The target is an NH2-acetyltransferase from the Terrabacteria group of bacteria, and the sequence used here may be just one domain of it. The site combines a stretch of β-sheet with neighboring helices, a glycine-rich loop and the C-terminal tail.

Target sequence: MTQDAQVINNEAKNRYEIRLNGQVVGRADYQLEGDTLIFTHTEVEEGHEGQGLGSELVGVALDDARTQGLQVVPACPFVAAFIREHPEYADLVPQEGEGGF

The binder is an antibody Fv, with this starting sequence: VH: QVQLVESGGGVVRPGRSLRLSCAASGFTFRYYQMNWVRQAPGKGLEWVAYIFAGGKEKYYRDSVKGRFTISRDDSKNTLYLQMNSLRTEDTAVYYCAREGWAVDGNDGPIEGDPVWGLGTTVTVSS VL: DIVMTQSPLSLSVTPGEPASISCRSSQSVLDFDGLSLLDWYLQKPGHSPQLLIYLASDRASGVPDRFSGSGSGTEYTLKISRVEAEDVGVYYCMQTHHDRYTFGQGTKLEIK

Here is the predicted structure of the unmutated complex.
């Protein structure tokens, strides 16, 4: 289990980070536009794969986005797949044709 | 209706430049990673480049790196490929392609499939 | 770059019979959580490519269930349980794991 893992929003770098013992071991990069959080890249550092860190990172990030009233654009494969496997987050995704044109 | 329309192809000599454009409509362009893919006559598909949403991250196949530049103008819903120092092996149909999310929204699908344009032809010959 | 190798490169199939296409990568296309970043495309004659399968095994919208994908790591397979005339075209695998995407060479499917 990743009980020692901490997920933070590093706003200065526009990314969520997952840290073990203070060391960044994964990140989910984003671009914030208005009330829409666009995830562009997700990565877990070499040597830390297969431990569920990516899922914990993205799960906390999406929970945080909901708390802040943000929409989420899954513009990277990992976040898109995560939402597909966790449909409780699907309501965060913008609907085509709403207000954006 | 979601649409991608490429333009800017033509016949040029080696060493010259062309700029391809891809006009997007019917979706929120700034949300998507965009790609250029090419297909030489009678050959298979070959990925050329992609650019992330936000436009900061770009990746190229080795054979075009340093010669081609992918860019986007989100205010004009347009993807570009600047092609410099063209070679005969760059002869191909160039497709513009949008990545798909494959994620359903709360009240039905938001975006399903990737979208491809019909392509624009670039011919580089002496 | 990750080299994607398809086999066979050409396939002639009697309608109603199954077809199978393999795709082998020069290195793993699994992401950090074990997702297979491997897609299958069909390019019908005279058309742009269309996505059939993503993440190795998930069918794209509107794709009949006679198409299925499987595999992991470096070996992947596309199967068509009963080939129909509309399936004619060239099939490509593509990896999106590495920073630079690559396609296989293509497999041309024809009807006998």
């Amino acid at each position: 289990m990743t009980q020692d893992a901490q997920v933070i929003n590093n706003e200065a770098k526009n990314r969520y980070e997952i840290r073990l013992n203070g060391q960044v071991v994964g990140r989910a990069d984003y671009q914030l536009e208005g009330d829409t959080l666009i995830f562009t890249h997700t990565e877990v550092e070499e040597g830390h794969e297969g431990q569920g860190l990516g899922s914990e990172l993205v799960g906390v990030a999406l929970d945080d986005a909901r708390t802040q009233g943000l929409q989420v654009v899954p513009a990277c494969p990992f976040v898109a797949a995560f939402i597909r496997e966790h449909p409780e987050y699907a309501d965060l995704v913008p609907q085509e044709g709403e207000g954006g044109f | 209706q979601v649409q991608l329309v490429e333009s800017g192809g033509g016949v040029v000599r080696p060493g010259r430049s062309l700029r391809l454009s891809c006009a997007a409509s019917g979706f929120t362009f700034r949300y998507y990673q965009m790609n250029w893919v090419r297909q030489a006559p009678g050959k298979g598909l070959e990925w050329v480049a992609y650019i992330f949403a936000g436009g900061k991250e770009k990746y190229y196949r080795d054979s075009v790196k340093g010669r081609f530049t992918i860019s986007r103008d989100d205010s004009k819903n347009t993807l570009y490929l600047q092609m410099n120092s063209l070679r005969t092996e760059d002869t191909a149909v160039y497709y513009c392609a949008r990545e798909g999310w494959a994620v359903d929204g709360n009240d039905g699908p938001i975006e399903g499939d990737p979208v491809w344009g019909l392509g624009t032809t670039v011919t580089v010959s002496s | 770059d990750i080299v994607m190798t398809q086999s066979p490169l050409s396939l002639s199939v009697t309608p109603g019979e199954p077809a199978s296409i393999s795709c082998r990568s020069s290195q793993s296309v699994l992401d950090f959580d074990g997702l297979s970043l491997l897609d299958w495309y069909l390019q019908k004659p005279g058309h742009s490519p269309q996505l059939l399968i993503y993440l190795a095994s998930d069918r794209a919208s509107g794709v009949p269930d006679r198409f299925s994908g499987s595999g992991s790591g470096t070996e992947y397979t596309l199967k068509i349980s009963r080939v129909e005339a509309e399936d004619v075209g060239v099939y490509y695998c593509m990896q999106t794991h590495h920073d630079r995407y690559t396609f296989g060479q293509g497999t041309k499917l024809e009807i006998k």

Numbering runs sequentially along each chain rather than by an antibody scheme. Nothing here is measured in a lab: a prediction model supplies the structures, and its rating of the interface decides each outcome. Every candidate is built on the best design so far, called the reference, and compared with it.

At the start, heavy-chain Tyr31 lies against target Thr36, Ile38, Val73 and Pro94, while light-chain Phe32 sits among target residues including Val44, Gly54 and Phe78. Salt bridges join heavy-chain Arg30 to target Glu33 and light-chain Asp58 to target Arg84.

The first candidate, heavy-chain T28L with light-chain L37V, is strongly disfavored by the calculation. Heavy-chain Thr28 has no lasting contact, whereas light-chain Leu37 rests on target Pro77. The shorter valine may fail to reach that ring, but the variant cannot be placed reliably on the target, and either substitution could be responsible.

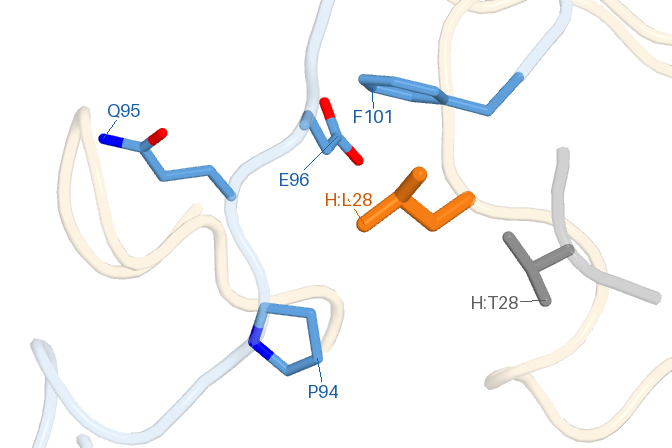
Heavy-chain T28L, with the old side chain in gray, the new one in orange, and target Pro94, Gln95, Glu96 and Phe101 in blue. Each close-up shows one of several predicted models, with close polar atoms joined by dashes; the discussion ignores those that don't recur across predictions.

Heavy-chain F27H/Y31D is predicted to diminish binding sharply. Both positions are in CDR-H1, where Phe27 only grazes target Glu96 and Tyr31 covers the largely nonpolar patch around target Ile38 and Val73. No dependable pose emerges. A short, charged aspartate plausibly suits that patch poorly, though its effect is not isolated.

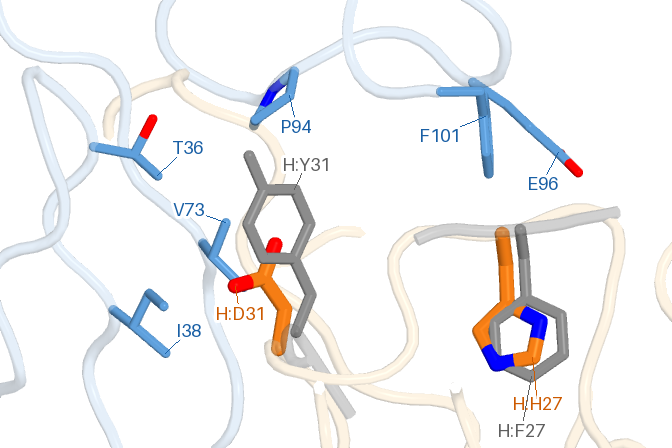
Heavy-chain F27H/Y31D laid onto the reference pose, near target Thr36, Ile38, Val73, Pro94 and Glu96.

Heavy-chain Y31L/G112L is also heavily disfavored by the calculation, leaving the binding mode uncertain. Leucine keeps position 31 hydrophobic but gives up the broad aromatic face. Gly112 in CDR-H3 has no regular target partner, yet replacing a glycine can restrict a loop, so both changes are suspect.

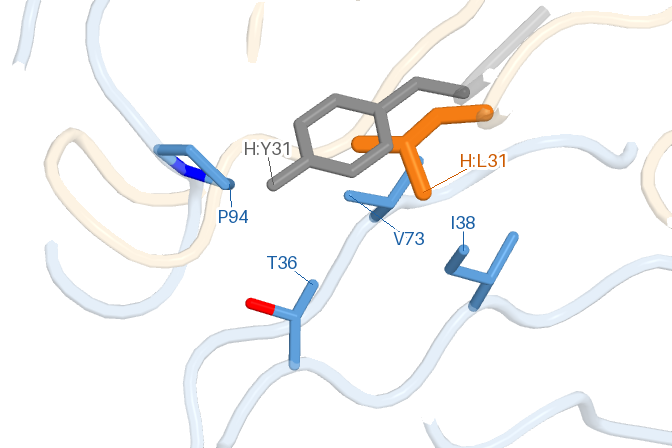
Heavy-chain Y31L overlaid on the reference pose, with target Thr36, Ile38, Val73 and Pro94.

On its own, heavy-chain I110M is predicted to diminish binding greatly. Ile110 in CDR-H3 leans on target Val93 and Gln95, and with methionine the model finds no convincing arrangement. Both side chains are hydrophobic, which suggests that the stiffer, branched shape of isoleucine matters.

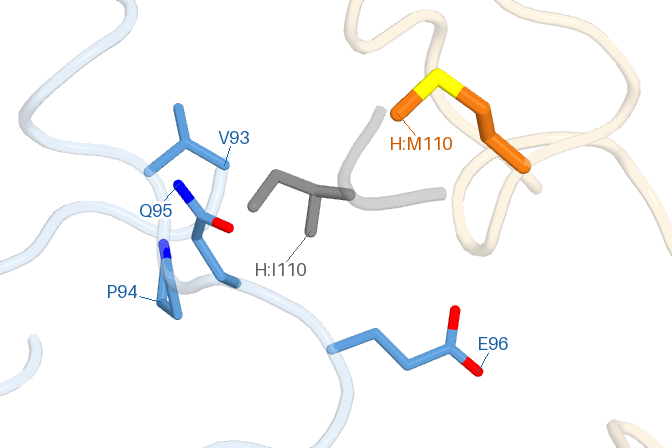
Heavy-chain I110M superimposed on the reference pose, beside target Val93, Pro94, Gln95 and Glu96.

Pairing heavy-chain G26R with light-chain D31W is strongly disfavored by the calculation. Heavy-chain Gly26 makes no stable contact, and light-chain Asp31 just brushes target Phe78. The much larger replacements might crowd their loops, but without a trustworthy pose the contacts cannot explain the loss.

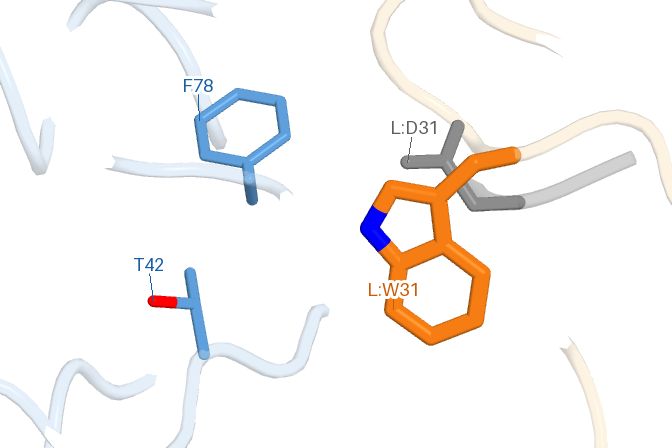
Light-chain D31W laid onto the reference pose, next to target Thr42 and Phe78.

Heavy-chain Y31M is predicted to diminish binding severely. The complex becomes ill-defined, and this time position 31 alone is responsible. A flexible nonpolar chain apparently cannot stand in for the tyrosine ring across target Thr36, Ile38, Val73 and Pro94.

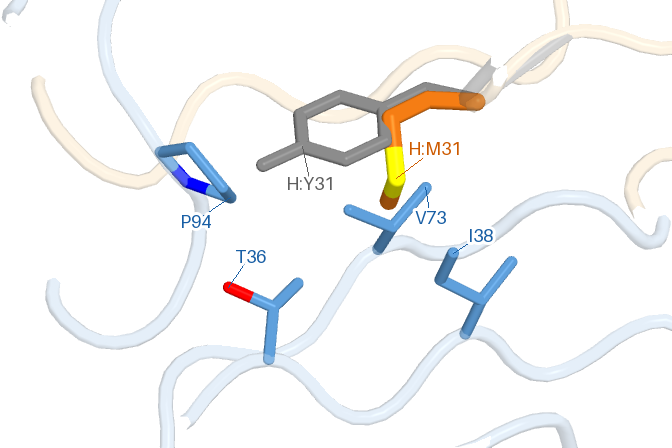
Heavy-chain Y31M overlaid on the reference pose, facing target Thr36, Ile38, Val73 and Pro94.

The candidate with heavy-chain G26I/T28Y is disfavored by a wide margin in the calculation. Neither original residue holds the target steadily, and the variant has no reliable placement, so no lost contact accounts for this. Added bulk may distort CDR-H1. The starting design is still the reference.

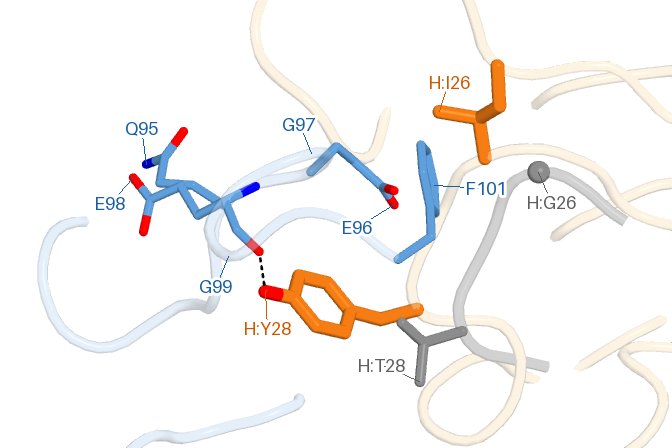
Heavy-chain G26I/T28Y near target Gln95, Glu96, Glu98 and Phe101.

Heavy-chain A102P is predicted to boost binding and becomes the reference. Ala102 in CDR-H3 scarcely reaches target Arg84, whereas the backbone of Pro102 hydrogen-bonds to it. The neighboring heavy-chain Trp101 moves from target Val73, Pro74 and Val93 onto Cys76 and Pro77, and light-chain Leu35 also meets target Pro77. Proline limits backbone rotation, so it may hold the loop in a shape that fits this helix.

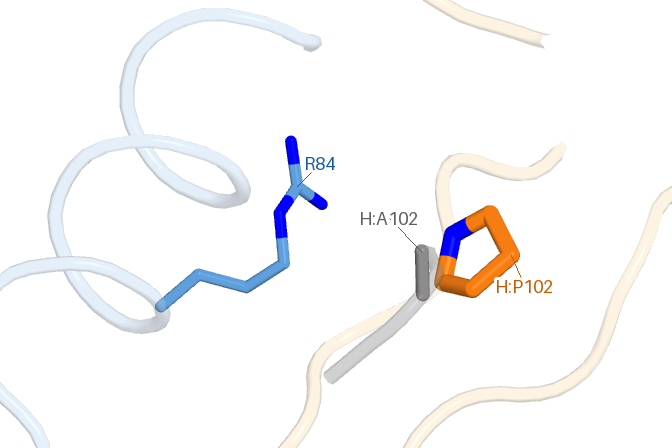
Heavy-chain A102P beside target Arg84.

Heavy-chain Y32E/A53L is strongly disfavored by the calculation. In the reference, Tyr32 of CDR-H1 lies against target Glu96 and hydrogen-bonds to it, while Ala53 of CDR-H2 skims target Gln31, Ile38 and Thr40. Glutamate could repel that acidic partner, and leucine could be too large beside the sheet. The variant's pose is too uncertain to check either idea.

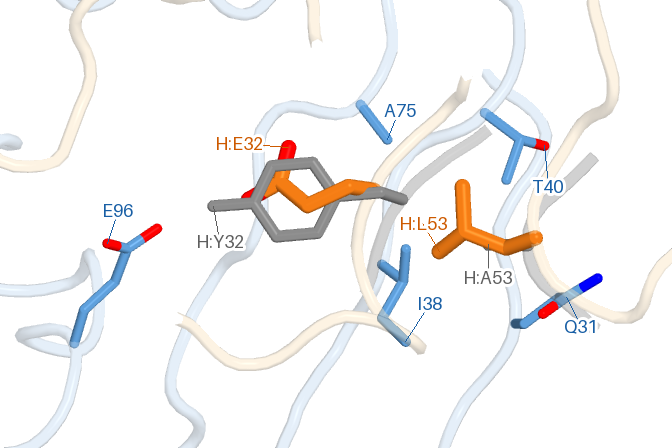
Heavy-chain Y32E/A53L with target Gln31, Ile38, Thr40 and Glu96.

Heavy-chain G55A/D107N is favored by the calculation, and both substitutions are carried forward. Neither position 55 in CDR-H2 nor 107 in CDR-H3 touches the target consistently, before or after, so contacts do not explain the gain. Removing a negative charge may help against this acidic target.

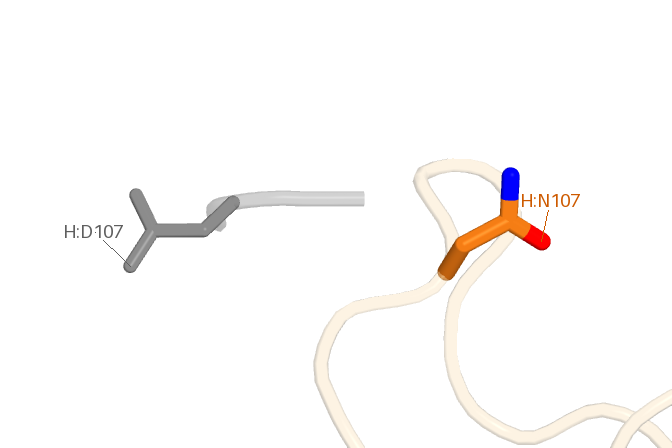
Heavy-chain D107N with the old binder laid onto the new pose, and no target residue close enough to draw.

Heavy-chain Y31Q/E111L is predicted to diminish binding. Glutamine keeps target Ile38 and Val73 but loses Thr36 and Pro94. In CDR-H3, leucine reaches target Pro74 and Val93, where the reference glutamate has no steady partner. Thinner coverage at position 31 may outweigh that new packing, although the effects cannot be separated.

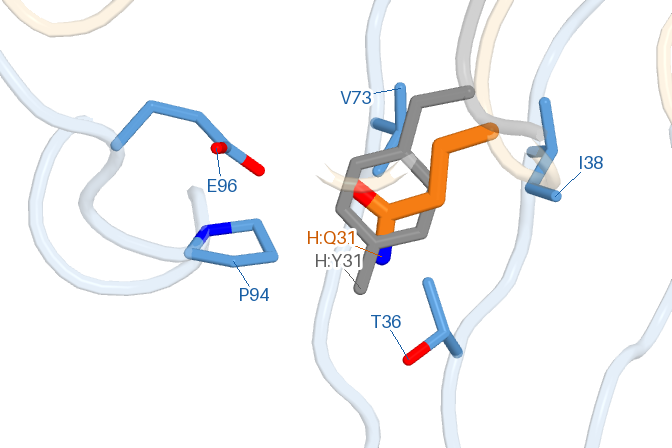
Heavy-chain Y31Q against target Thr36, Ile38, Val73 and Pro94.

Heavy-chain N106P/E111I is favored by the calculation and gives the new reference. Isoleucine at 111 settles on target Pro74 and Val93, much as leucine does, but here heavy-chain Tyr31 is retained. Position 106 has no persistent contact as asparagine or proline. The benefit could come from the added packing, a stiffer CDR-H3, or both.

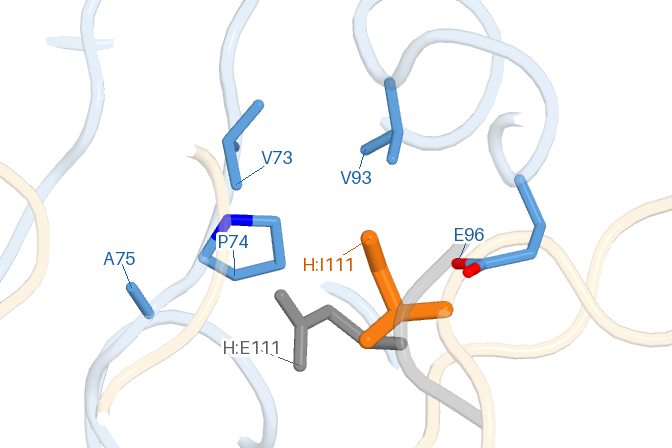
Heavy-chain E111I near target Val73, Pro74, Val93 and Glu96.

Combining heavy-chain F27L with light-chain D31R is predicted to diminish binding greatly. Position 27 trades faint contact with target Glu96 and Gly99 for faint contact with Glu98, and the arginine lies on target Phe78, which aspartate only brushes. The pose shifts, however: heavy-chain Phe52 leaves target His41, heavy-chain Ile111 leaves target Val93, and light-chain Leu35 leaves target Pro77. A local gain can thus accompany losses across the interface.

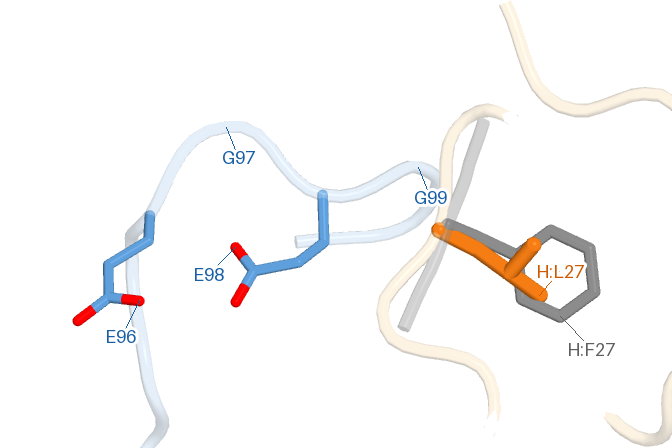
Heavy-chain F27L alongside target Glu96, Gly97, Glu98 and Gly99.

Heavy-chain F52E with light-chain D33E is predicted to boost binding, and both join the reference. Position 52 in CDR-H2 keeps target Thr40 but gives up His41. In CDR-L1, Asp33 rests only on target Phe78, while the longer glutamate also meets target Gly52 and Gly54 and hydrogen-bonds to the backbone of Leu53, Gly54 and Ser55 and to the Ser55 side chain.

Exposed backbone amides at the start of a helix suit a carboxylate, making this a plausible source of the gain, though it is not tested alone. Elsewhere, heavy-chain Lys56 gains a hydrogen bond to the backbone of target Asn14, and light-chain Phe32 picks up target Gly54.

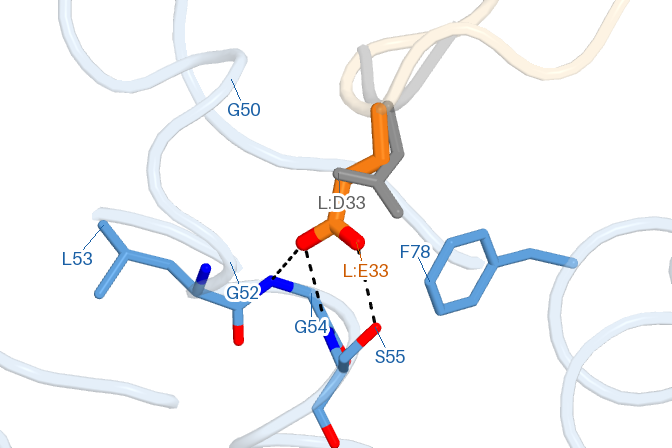
Light-chain D33E with target Gly52, Leu53, Gly54, Ser55 and Phe78.

Heavy-chain K56S with light-chain H98S is predicted to leave binding about unchanged, so the reference stays. Position 56 in CDR-H2 loses its hydrogen bonds to the backbone of target Asn14 and Tyr30 and merely grazes Gln31 and Thr40. Position 98 in CDR-L3 loses both packing and a hydrogen bond with target His41. These interactions may be dispensable, or offset by new contacts from heavy-chain Thr28 and Tyr31 to target Glu96.

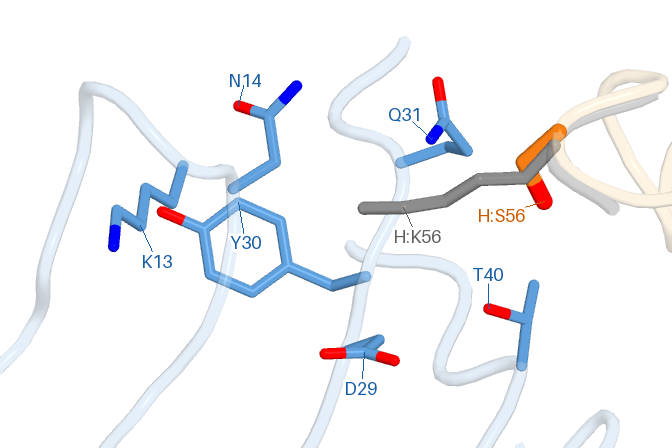
Heavy-chain K56S near target Asn14, Tyr30, Gln31 and Thr40.

Heavy-chain F27N with light-chain E33T is disfavored by the calculation. Position 27 stays peripheral, brushing target Phe101 instead of Glu96. Threonine touches target Thr42, Glu43, Val44 and Phe78 but makes none of the glutamate's hydrogen bonds, and heavy-chain Glu52 loses target Thr40. This fits the idea that light-chain position 33 needs both reach and a carboxylate, although F27N may contribute.

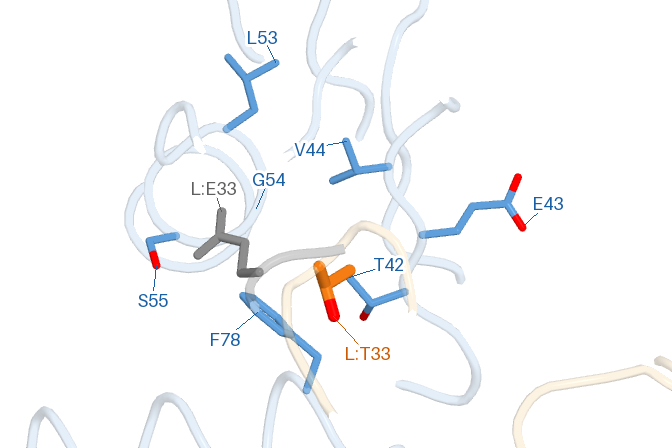
Light-chain E33T among target Thr42, Glu43, Val44, Gly54, Ser55 and Phe78.

Heavy-chain K56M/I111E is predicted to boost binding and is kept. Methionine exchanges the lysine's hydrogen bonds to target Asn14 and Tyr30 for packing against Thr40. Position 111 returns to glutamate, leaving target Pro74 and Val93 and forming a main-chain hydrogen bond with the backbone of Gly100. Heavy-chain Tyr31 gains target Thr36 and Phe101 while losing Pro94, and heavy-chain Pro102 now presses on target Arg84. The target's tail seems to settle differently against the binder, and a hydrophobic side chain at 111 appears unnecessary here.

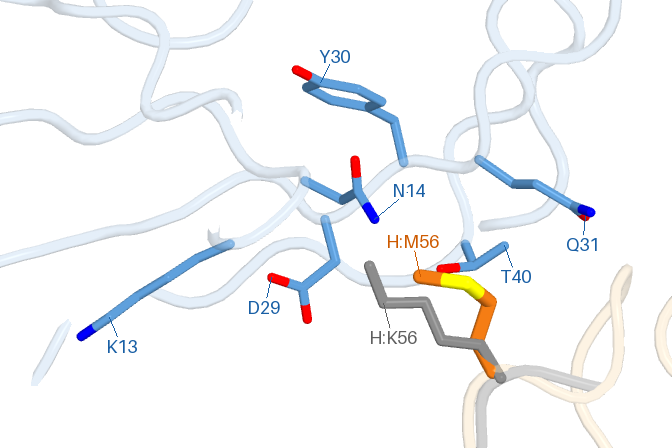
Heavy-chain K56M near target Asn14, Tyr30, Gln31 and Thr40.

This candidate is the best overall, strongly favored over the start by the calculation and with a confidently predicted interface. It carries heavy-chain F52E/G55A/K56M/A102P/N106P/D107N and light-chain D33E.

Final sequence: VH: QVQLVESGGGVVRPGRSLRLSCAASGFTFRYYQMNWVRQAPGKGLEWVAYIEAGAMEKYYRDSVKGRFTISRDDSKNTLYLQMNSLRTEDTAVYYCAREGWPVDGPNGPIEGDPVWGLGTTVTVSS VL: DIVMTQSPLSLSVTPGEPASISCRSSQSVLDFEGLSLLDWYLQKPGHSPQLLIYLASDRASGVPDRFSGSGSGTEYTLKISRVEAEDVGVYYCMQTHHDRYTFGQGTKLEIK

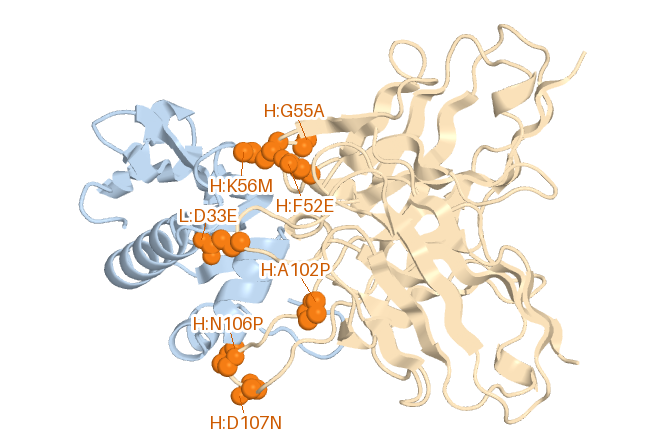
The whole final complex, with the target in pale blue, the binder in pale orange and side chains that differ from the start as orange spheres.

For this target, the predictions favor a tyrosine at heavy-chain 31 over target Ile38 and Val73, a branched isoleucine at heavy-chain 110 against the tail, and a proline at heavy-chain 102 beside target Arg84. Each preference is supported by a single substitution. Paired substitutions also point to glutamate at light-chain 33, long enough to reach the target backbone from Leu53 to Ser55. Heavy-chain Trp101 and light-chain Phe32, Leu35 and Leu37 supply modelled nonpolar packing around target Pro77 and Phe78, with salt bridges from heavy-chain Arg30 and light-chain Asp58, though none of these is varied alone. Heavy-chain positions 52, 56 and 111 seem more tolerant.

The predictions argue against replacing heavy-chain Tyr31 with a nonaromatic side chain or Ile110 with methionine. On the less certain evidence of paired changes, they also discourage altering heavy-chain positions 26 to 28, placing an acid at heavy-chain 32, adding bulk at heavy-chain 53 or light-chain 31, and shortening light-chain Glu33 or Leu37.